# Fitting a helical minibinder to an HNH nuclease domain

A protein surface that mixes oily side chains, charges and exposed backbone poses a chemical problem: a binder must cover the nonpolar parts without stranding polar groups away from water. The site studied here, on a bacterial HNH nuclease domain-containing protein, was such a surface.

Target sequence: MTNVPKGLEVCDPRQRNFPVSWKEAYFRMHFRDDVKGYVCPLCKQVFKGSKGFAQLRGDHIHPFSKGGLTVWENLQLLCVSCNSKKYNKA

The starting minibinder, 88 residues long: MRRKRRAFMRYLEKNLEILVSLMRRGYPEPRRNYMRFIMHHAEEEFEGVEFSERELEAMIERSIRLLREGREREAKREFREFIRRKIA

Modelled complex:
């Protein structure tokens, strides 16, 4: 059903929220050694460690409200600010 | 100190399946990023621990070779032992 990395929990693609374990793995898979952290794809701000991870939200690349599924291929991490801006656009 | 090391090794265990999956899938950037994340975490957690670029490349190459040979248990064991010795 989904192409989730082995070792991560399976979830219902129709559920609203990405599992925390998926967000954690994504954060680690996109670690940039040159800045020692995760770079938000929209604002380019760097988020480090557990405190930085806490400022990130699981985001549906194709929005859930428009039929986007909760699957690995549709996951990215946006900081709280960018996440808010994305869903406040008309 | 010993409790801290055990906790880190438990954290490592939770991540090994994901790391192995990335190595099997042949995604160079994600697997390298994930391994560097683990190593950086150890460097921050334990004073005097440092990993070189050479060590990173050696572990990736060795893990890929073992996985191609179907030796998944050994690949996990070697990585665990490498980390354990570094943070000892």
């Amino acid at each position: 059903m989904t192409n989730v990395p082995k070792g991560l929990e399976v979830c219902d693609p129709r559920q609203r929220n990405f599992p925390v374990s998926w967000k954690e793995a994504y954060f680690r898979m996109h670690f940039r050694d040159d800045v020692k952290g995760y770079v938000c794809p929209l604002c380019k701000q760097v988020f480090k460690g557990s405190k930085g991870f806490a400022q990130l939200r699981g985001d549906h690349i194709h929005p859930f409200s428009k039929g986007g599924l909760t699957v690995w291929e549709n996951l990215q991490l946006l900081c709280v600010s960018c996440n808010s801006k994305k869903y406040n656009k008309a | 100190m010993r409790r801290k090391r055990r906790a880190f090794m438990r954290y490592l265990e939770k991540n090994l399946e994901i790391l192995v999956s990335l190595m099997r899938r042949g995604y160079p950037e994600p697997r390298r990023n994930y391994m560097r994340f683990i190593m950086h975490h150890a460097e921050e957690e334990f004073e005097g621990v440092e990993f070189s670029e050479r060590e990173l490349e050696a572990m990736i190459e060795r893990s890929i070779r073992l996985l191609r040979e179907g030796r998944e248990r050994e690949a996990k064991r070697e990585f665990r032992e490498f980390i354990r010795r570094k943070i000892a």

All structures and binding outcomes here were computed, with no affinity measurements behind them. Each step altered the template, meaning the best design so far. Residues belong to the binder unless marked as the target's.

## The first and second helices

Step 1 changed E to L at position 17, in the first helix, and H to R at position 40, in the second. The starting design had no reliable docking arrangement, so neither residue had known partners. Computationally, the variant bound unfavorably compared with the template and was set aside. Its placement was also uncertain, leaving the result unexplained.

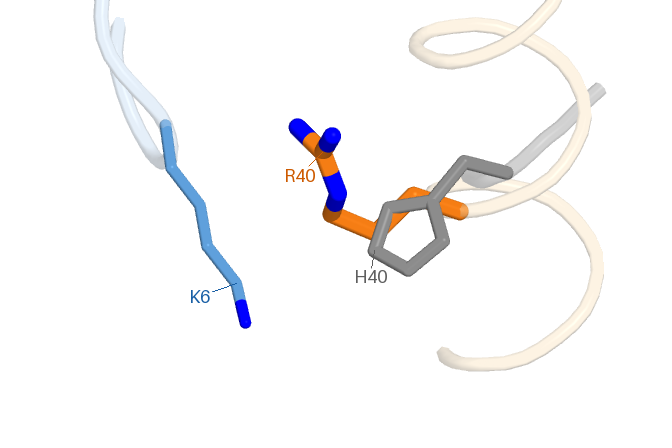
H to R at position 40 near target K6, with the old binder laid onto the new pose, the old side chain gray, the new one orange and target residues blue. Here and below, any dashes link polar atoms that lie close in one sampled model; the text follows the consensus of the predictions, so the two can differ.

Step 2 changed N to L at position 33, a second-helix residue whose contacts were likewise unknown. The model suggested that this hindered recognition, and the template stayed. No trustworthy complex emerged to show why.

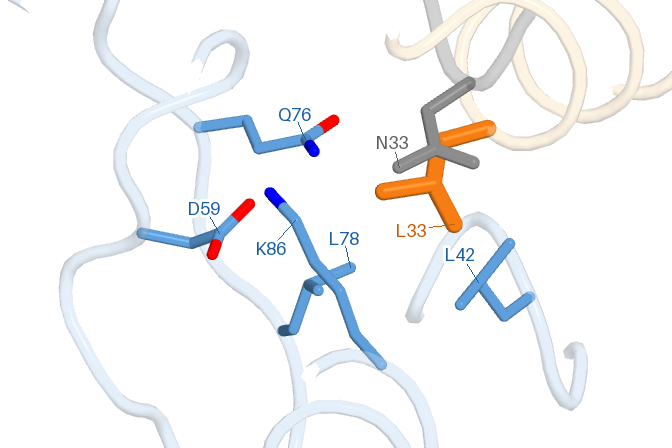
N to L at position 33, with the old binder laid onto the new pose beside target L42, D59, Q76, L78 and K86.

Step 3 changed R to M at position 25, in the first helix, where arginine had no assignable partner. As a result, a great deal of predicted affinity was gained, and this variant became the template. The binder now docked convincingly, with M25 against target P5. A flexible, uncharged side chain probably suited the nonpolar proline ring better than arginine did.

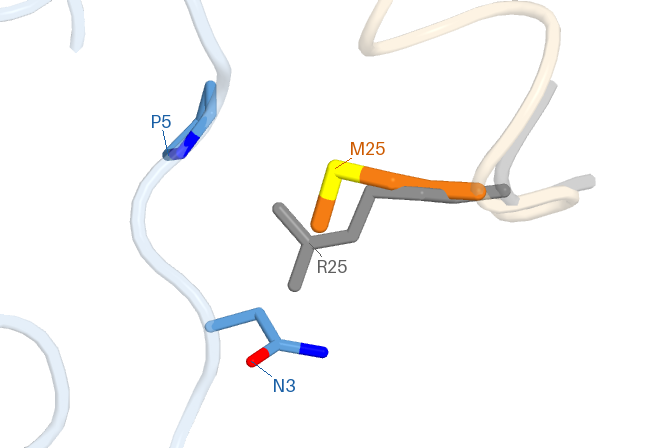
R to M at position 25, with target N3 and P5.

## Around the target's N-terminal loop and D33

Step 4 changed I to Y at position 18, in the first helix, where isoleucine just grazed target L8. The predicted binding outlook was strongly negative, so isoleucine stayed. The variant could not be placed reliably, perhaps because a long, rigid ring did not fit beside the target loop.

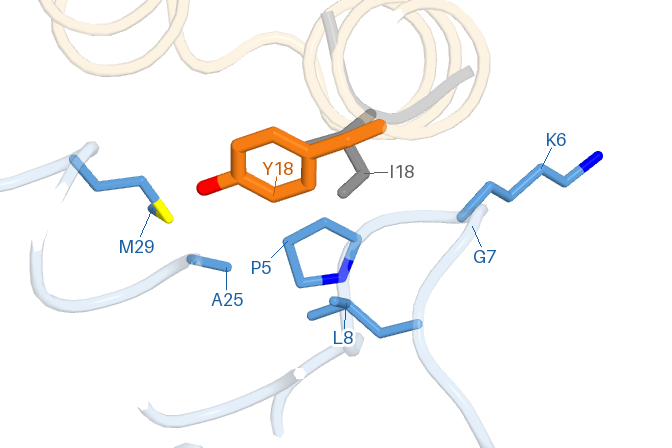
I to Y at position 18, overlaid on the earlier pose near target P5, K6, G7, L8, A25 and M29.

Step 5 changed E to M at position 53, in the third helix, where glutamate lay near the similarly charged target D33. In the calculations, the variant bound far less favorably than the template and was dropped. It had no dependable pose, and the contacts did not explain why removing an apparent repulsion should hurt.

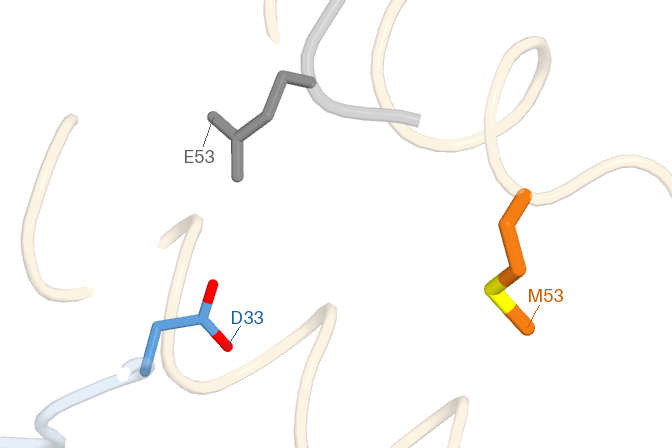
E to M at position 53, overlaid on the earlier pose beside target D33.

Step 6 changed L to W at position 22, where the first helix rested against target P5 and M29. The model suggested that this severely hindered recognition, and leucine was retained. Docking became uncertain, plausibly because tryptophan was too bulky for the space between those nonpolar partners.

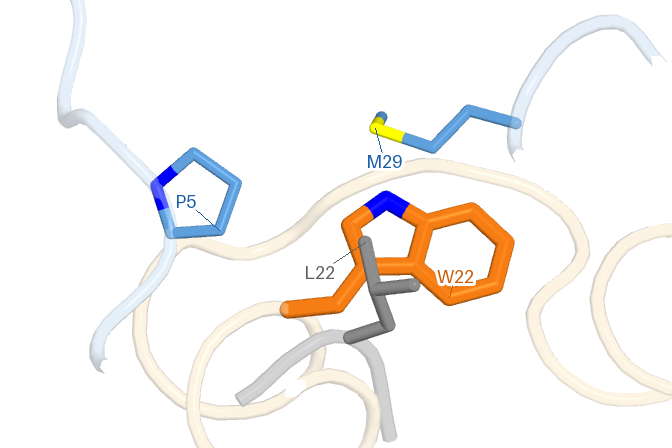
L to W at position 22, overlaid on the earlier pose with target P5 and M29.

## The second helix against target F27 to D33

Step 7 changed Y to I at position 34 and F to I at position 37. Y34 had touched target R28 and M29, while F37 had met target F27, R28 and F31. With these substitutions, much predicted affinity was lost, and neither was kept. No clear binding mode remained. Branched isoleucines may have lacked the reach and flat faces of the rings, although neither substitution could be blamed alone.

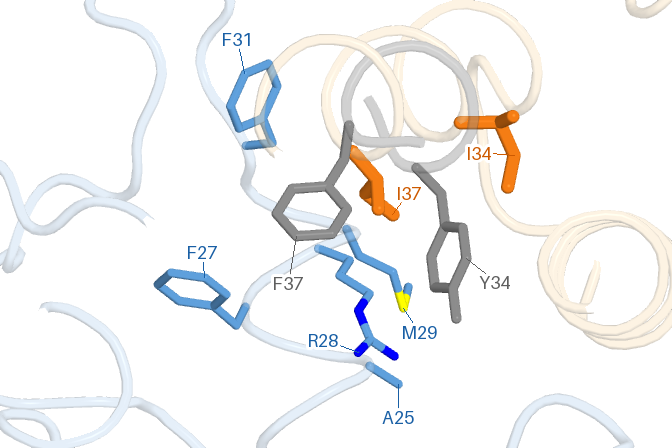
Y to I at position 34 and F to I at position 37, overlaid on the earlier pose with target A25, F27, R28, M29 and F31.

Step 8 changed P to L at position 30, which contacted target M29, and F to W at position 37, which contacted target F27, R28 and F31. The computed binding outlook was negative, leaving the template unchanged. L30 reached target H30 as well as M29, but W37 held only target R28 and F31, and N33 lost touch with target F31. The larger ring may have disturbed the local fit, though the proline replacement could also have contributed.

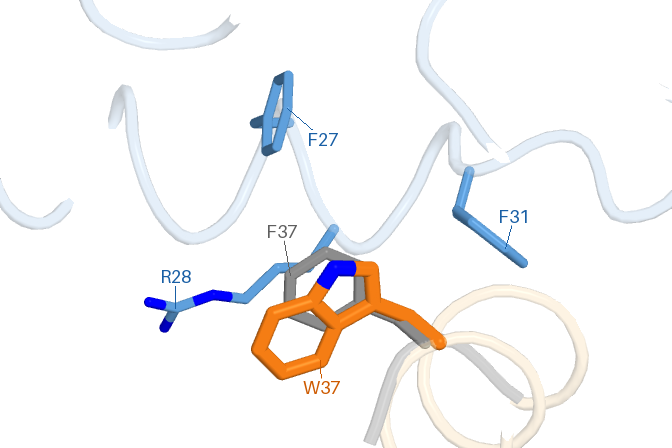
F to W at position 37, with target F27, R28 and F31.

Step 9 changed R to H at position 36. Arginine had lain against target F31 and D33, forming a salt bridge with the latter. Computationally, the variant compared very unfavorably with the template and was discarded. Its position on the target was unresolved. Histidine, shorter and mostly neutral, probably supplied neither arginine's reach nor its charge.

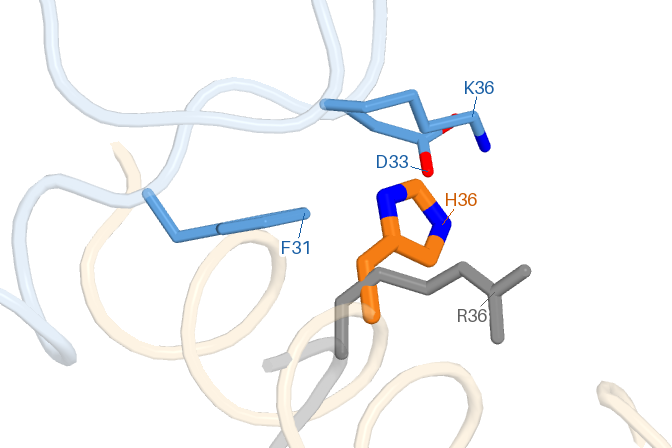
R to H at position 36, with target F31, D33 and K36.

Step 10 changed N to Y at position 33 and R to T at position 36. N33 had hydrogen-bonded to the backbone of target M29 and touched target M29 and F31, while R36 had met target F31 and D33. The model suggested that the pair greatly hindered recognition, so both were rejected. No credible pose remained, which could have reflected loss of the hydrogen bond, the salt bridge or both.

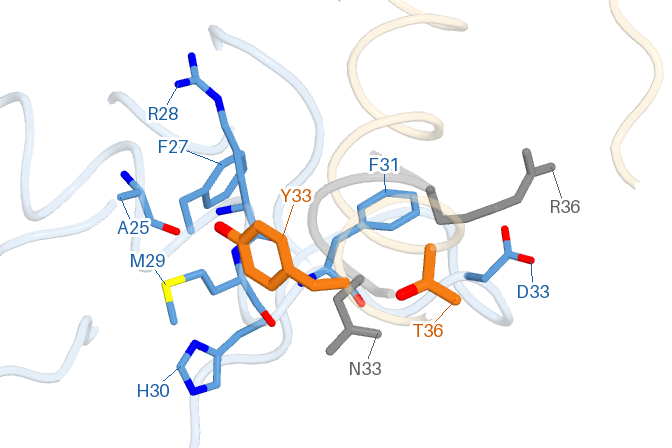
N to Y at position 33 and R to T at position 36, overlaid on the earlier pose with target residues including M29, F31 and D33.

Step 11 changed I to M at position 18, which brushed target L8, and R to V at position 36, the partner of target D33. Predicted affinity fell sharply as a result, and the template stood. Docking was again ambiguous. Every variant lacking R36 had fared badly, pointing toward that loss, although the effect of M18 was not isolated.

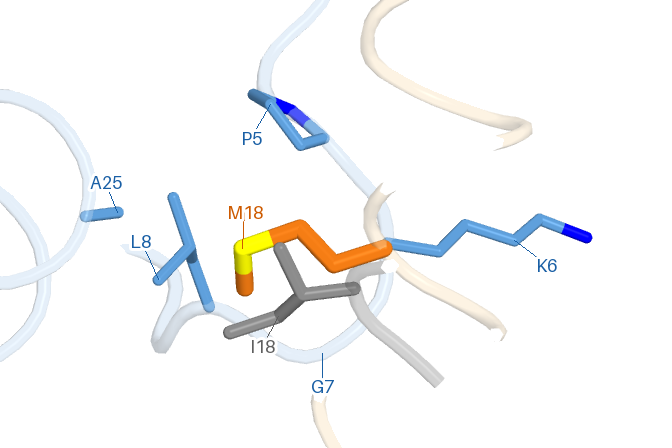
I to M at position 18, overlaid on the earlier pose near target P5, K6, G7, L8 and A25.

## The central patch and its margins

Step 12 changed P to A at position 28, in the second helix, and L to K at position 56, in the third. Neither residue had consistently touched the target. The predicted binding outlook was strongly positive, and both substitutions entered the template.

A28 still made no lasting contact, whereas K56 formed a salt bridge with target D33 despite lying near the positive target K36. Elsewhere, Y27 settled against target M29, and R24 approached the like-charged target K6. The salt bridge offered a plausible explanation, but replacing proline could also have helped by adjusting the backbone beside Y27.

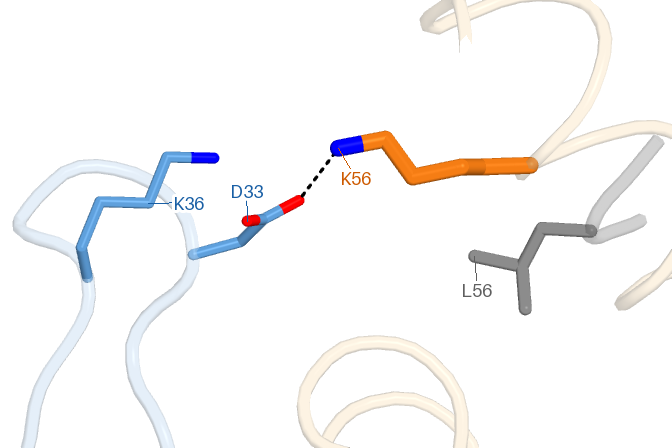
L to K at position 56, with target D33 and K36.

Step 13 changed L to I at position 22, against target P5 and M29. Computationally, the variant bound comparably to the template, which kept its leucine. Isoleucine met the same partners. Together with the tryptophan result, this suggested that size mattered more here than branching.

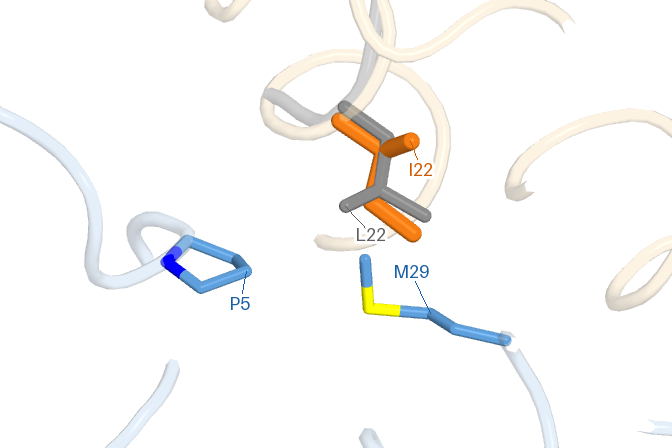
L to I at position 22, with target P5 and M29.

Step 14 changed R to V at position 31, a second-helix residue without a persistent target partner. The model suggested that this enhanced recognition, and valine was carried forward. V31 also stayed clear of the target, while N33 lost its contact with target F31 and Y34 lost a hydrogen bond to target R28. These contacts did not account for the improvement.

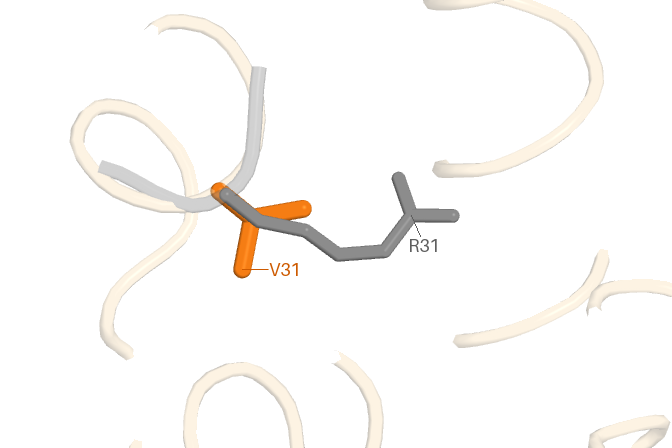
R to V at position 31, with no target residue close enough to draw.

## The two ends of the interface

Step 15 changed S to D at position 21, in the first helix. Serine had nestled against target P5 and K6, hydrogen-bonding to the latter's backbone. Predicted affinity was lost through this substitution, so serine remained. Aspartate preserved those contacts and added a hydrogen bond to the backbone of target G7, but Y27 parted from target M29. That loss, or the cost of partly burying a charge, may have outweighed the new bond.

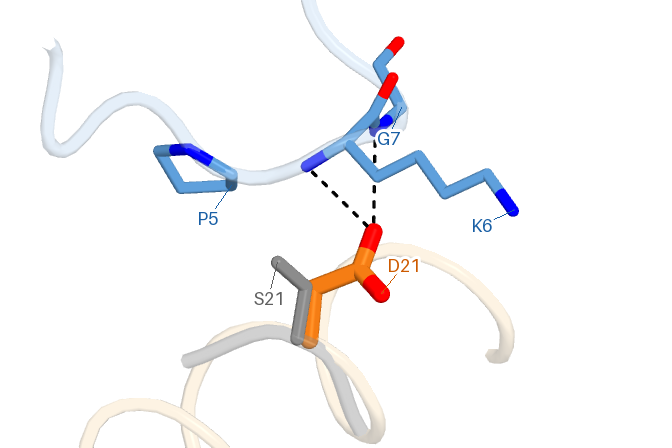
S to D at position 21, with target P5, K6 and G7.

Step 16 changed H to I at position 40, where the second helix leaned on target F31 and K36. The modelled binding outlook was negative, and histidine was kept. Isoleucine touched the same residues, and N33 regained contact with target F31, so the contacts gave no clear reason for the decline.

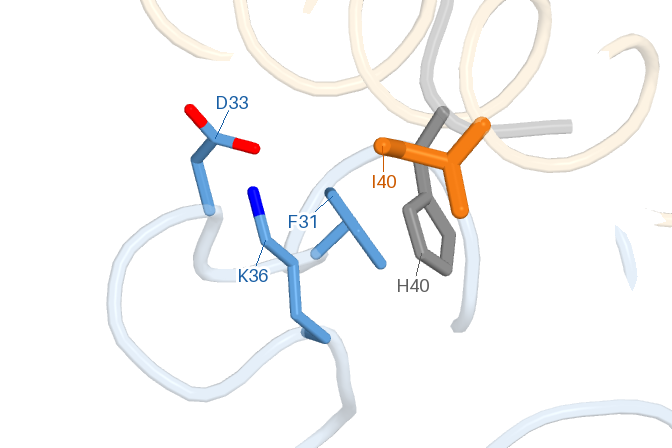
H to I at position 40, with target F31, D33 and K36.

## The whole interface

The best design carried R to M at position 25, P to A at position 28, R to V at position 31 and L to K at position 56. It was predicted to bind far better than the start, through a confidently modelled interface.

Final sequence: MRRKRRAFMRYLEKNLEILVSLMRMGYAEPVRNYMRFIMHHAEEEFEGVEFSEREKEAMIERSIRLLREGREREAKREFREFIRRKIA

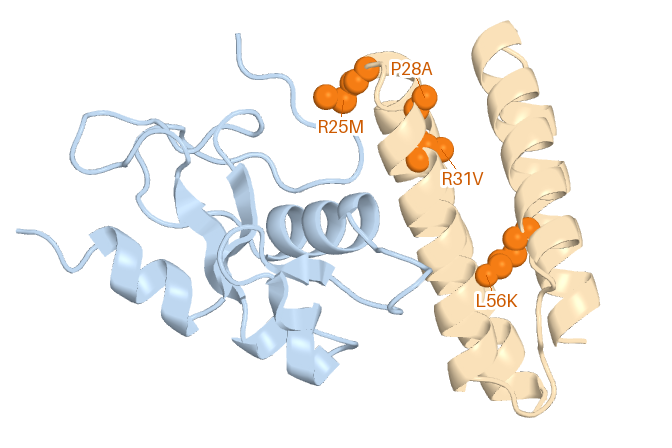
The final complex, with the target pale blue, the binder pale orange and side chains that differ from the start as orange spheres.

Along the target's N-terminal loop, the predictions favored moderately sized nonpolar side chains: methionine at position 25 over target N3, V4 and P5, leucine or isoleucine at 22 against target P5 and M29, and isoleucine at 18 beside target G7 and L8. Small, neutral serine suited position 21, bonding to the loop's backbone.

Across the target's helix, they favored keeping aromatic Y34 against target A25, R28 and M29, and F37 against target F27, R28 and F31. Hydrogen bonds surrounded this packing, from N15 to target R28, Y27 to target W72 and N33 to the backbone of target M29. Near target D33, the preferred design offered long, positive side chains at 36 and 56, with H40 alongside.

The predictions argued against bulky rings at 18 or 22, aspartate at 21, shorter residues at 36, and exchanging H40 for isoleucine or E53 for methionine, even though E53 sat beside a like charge.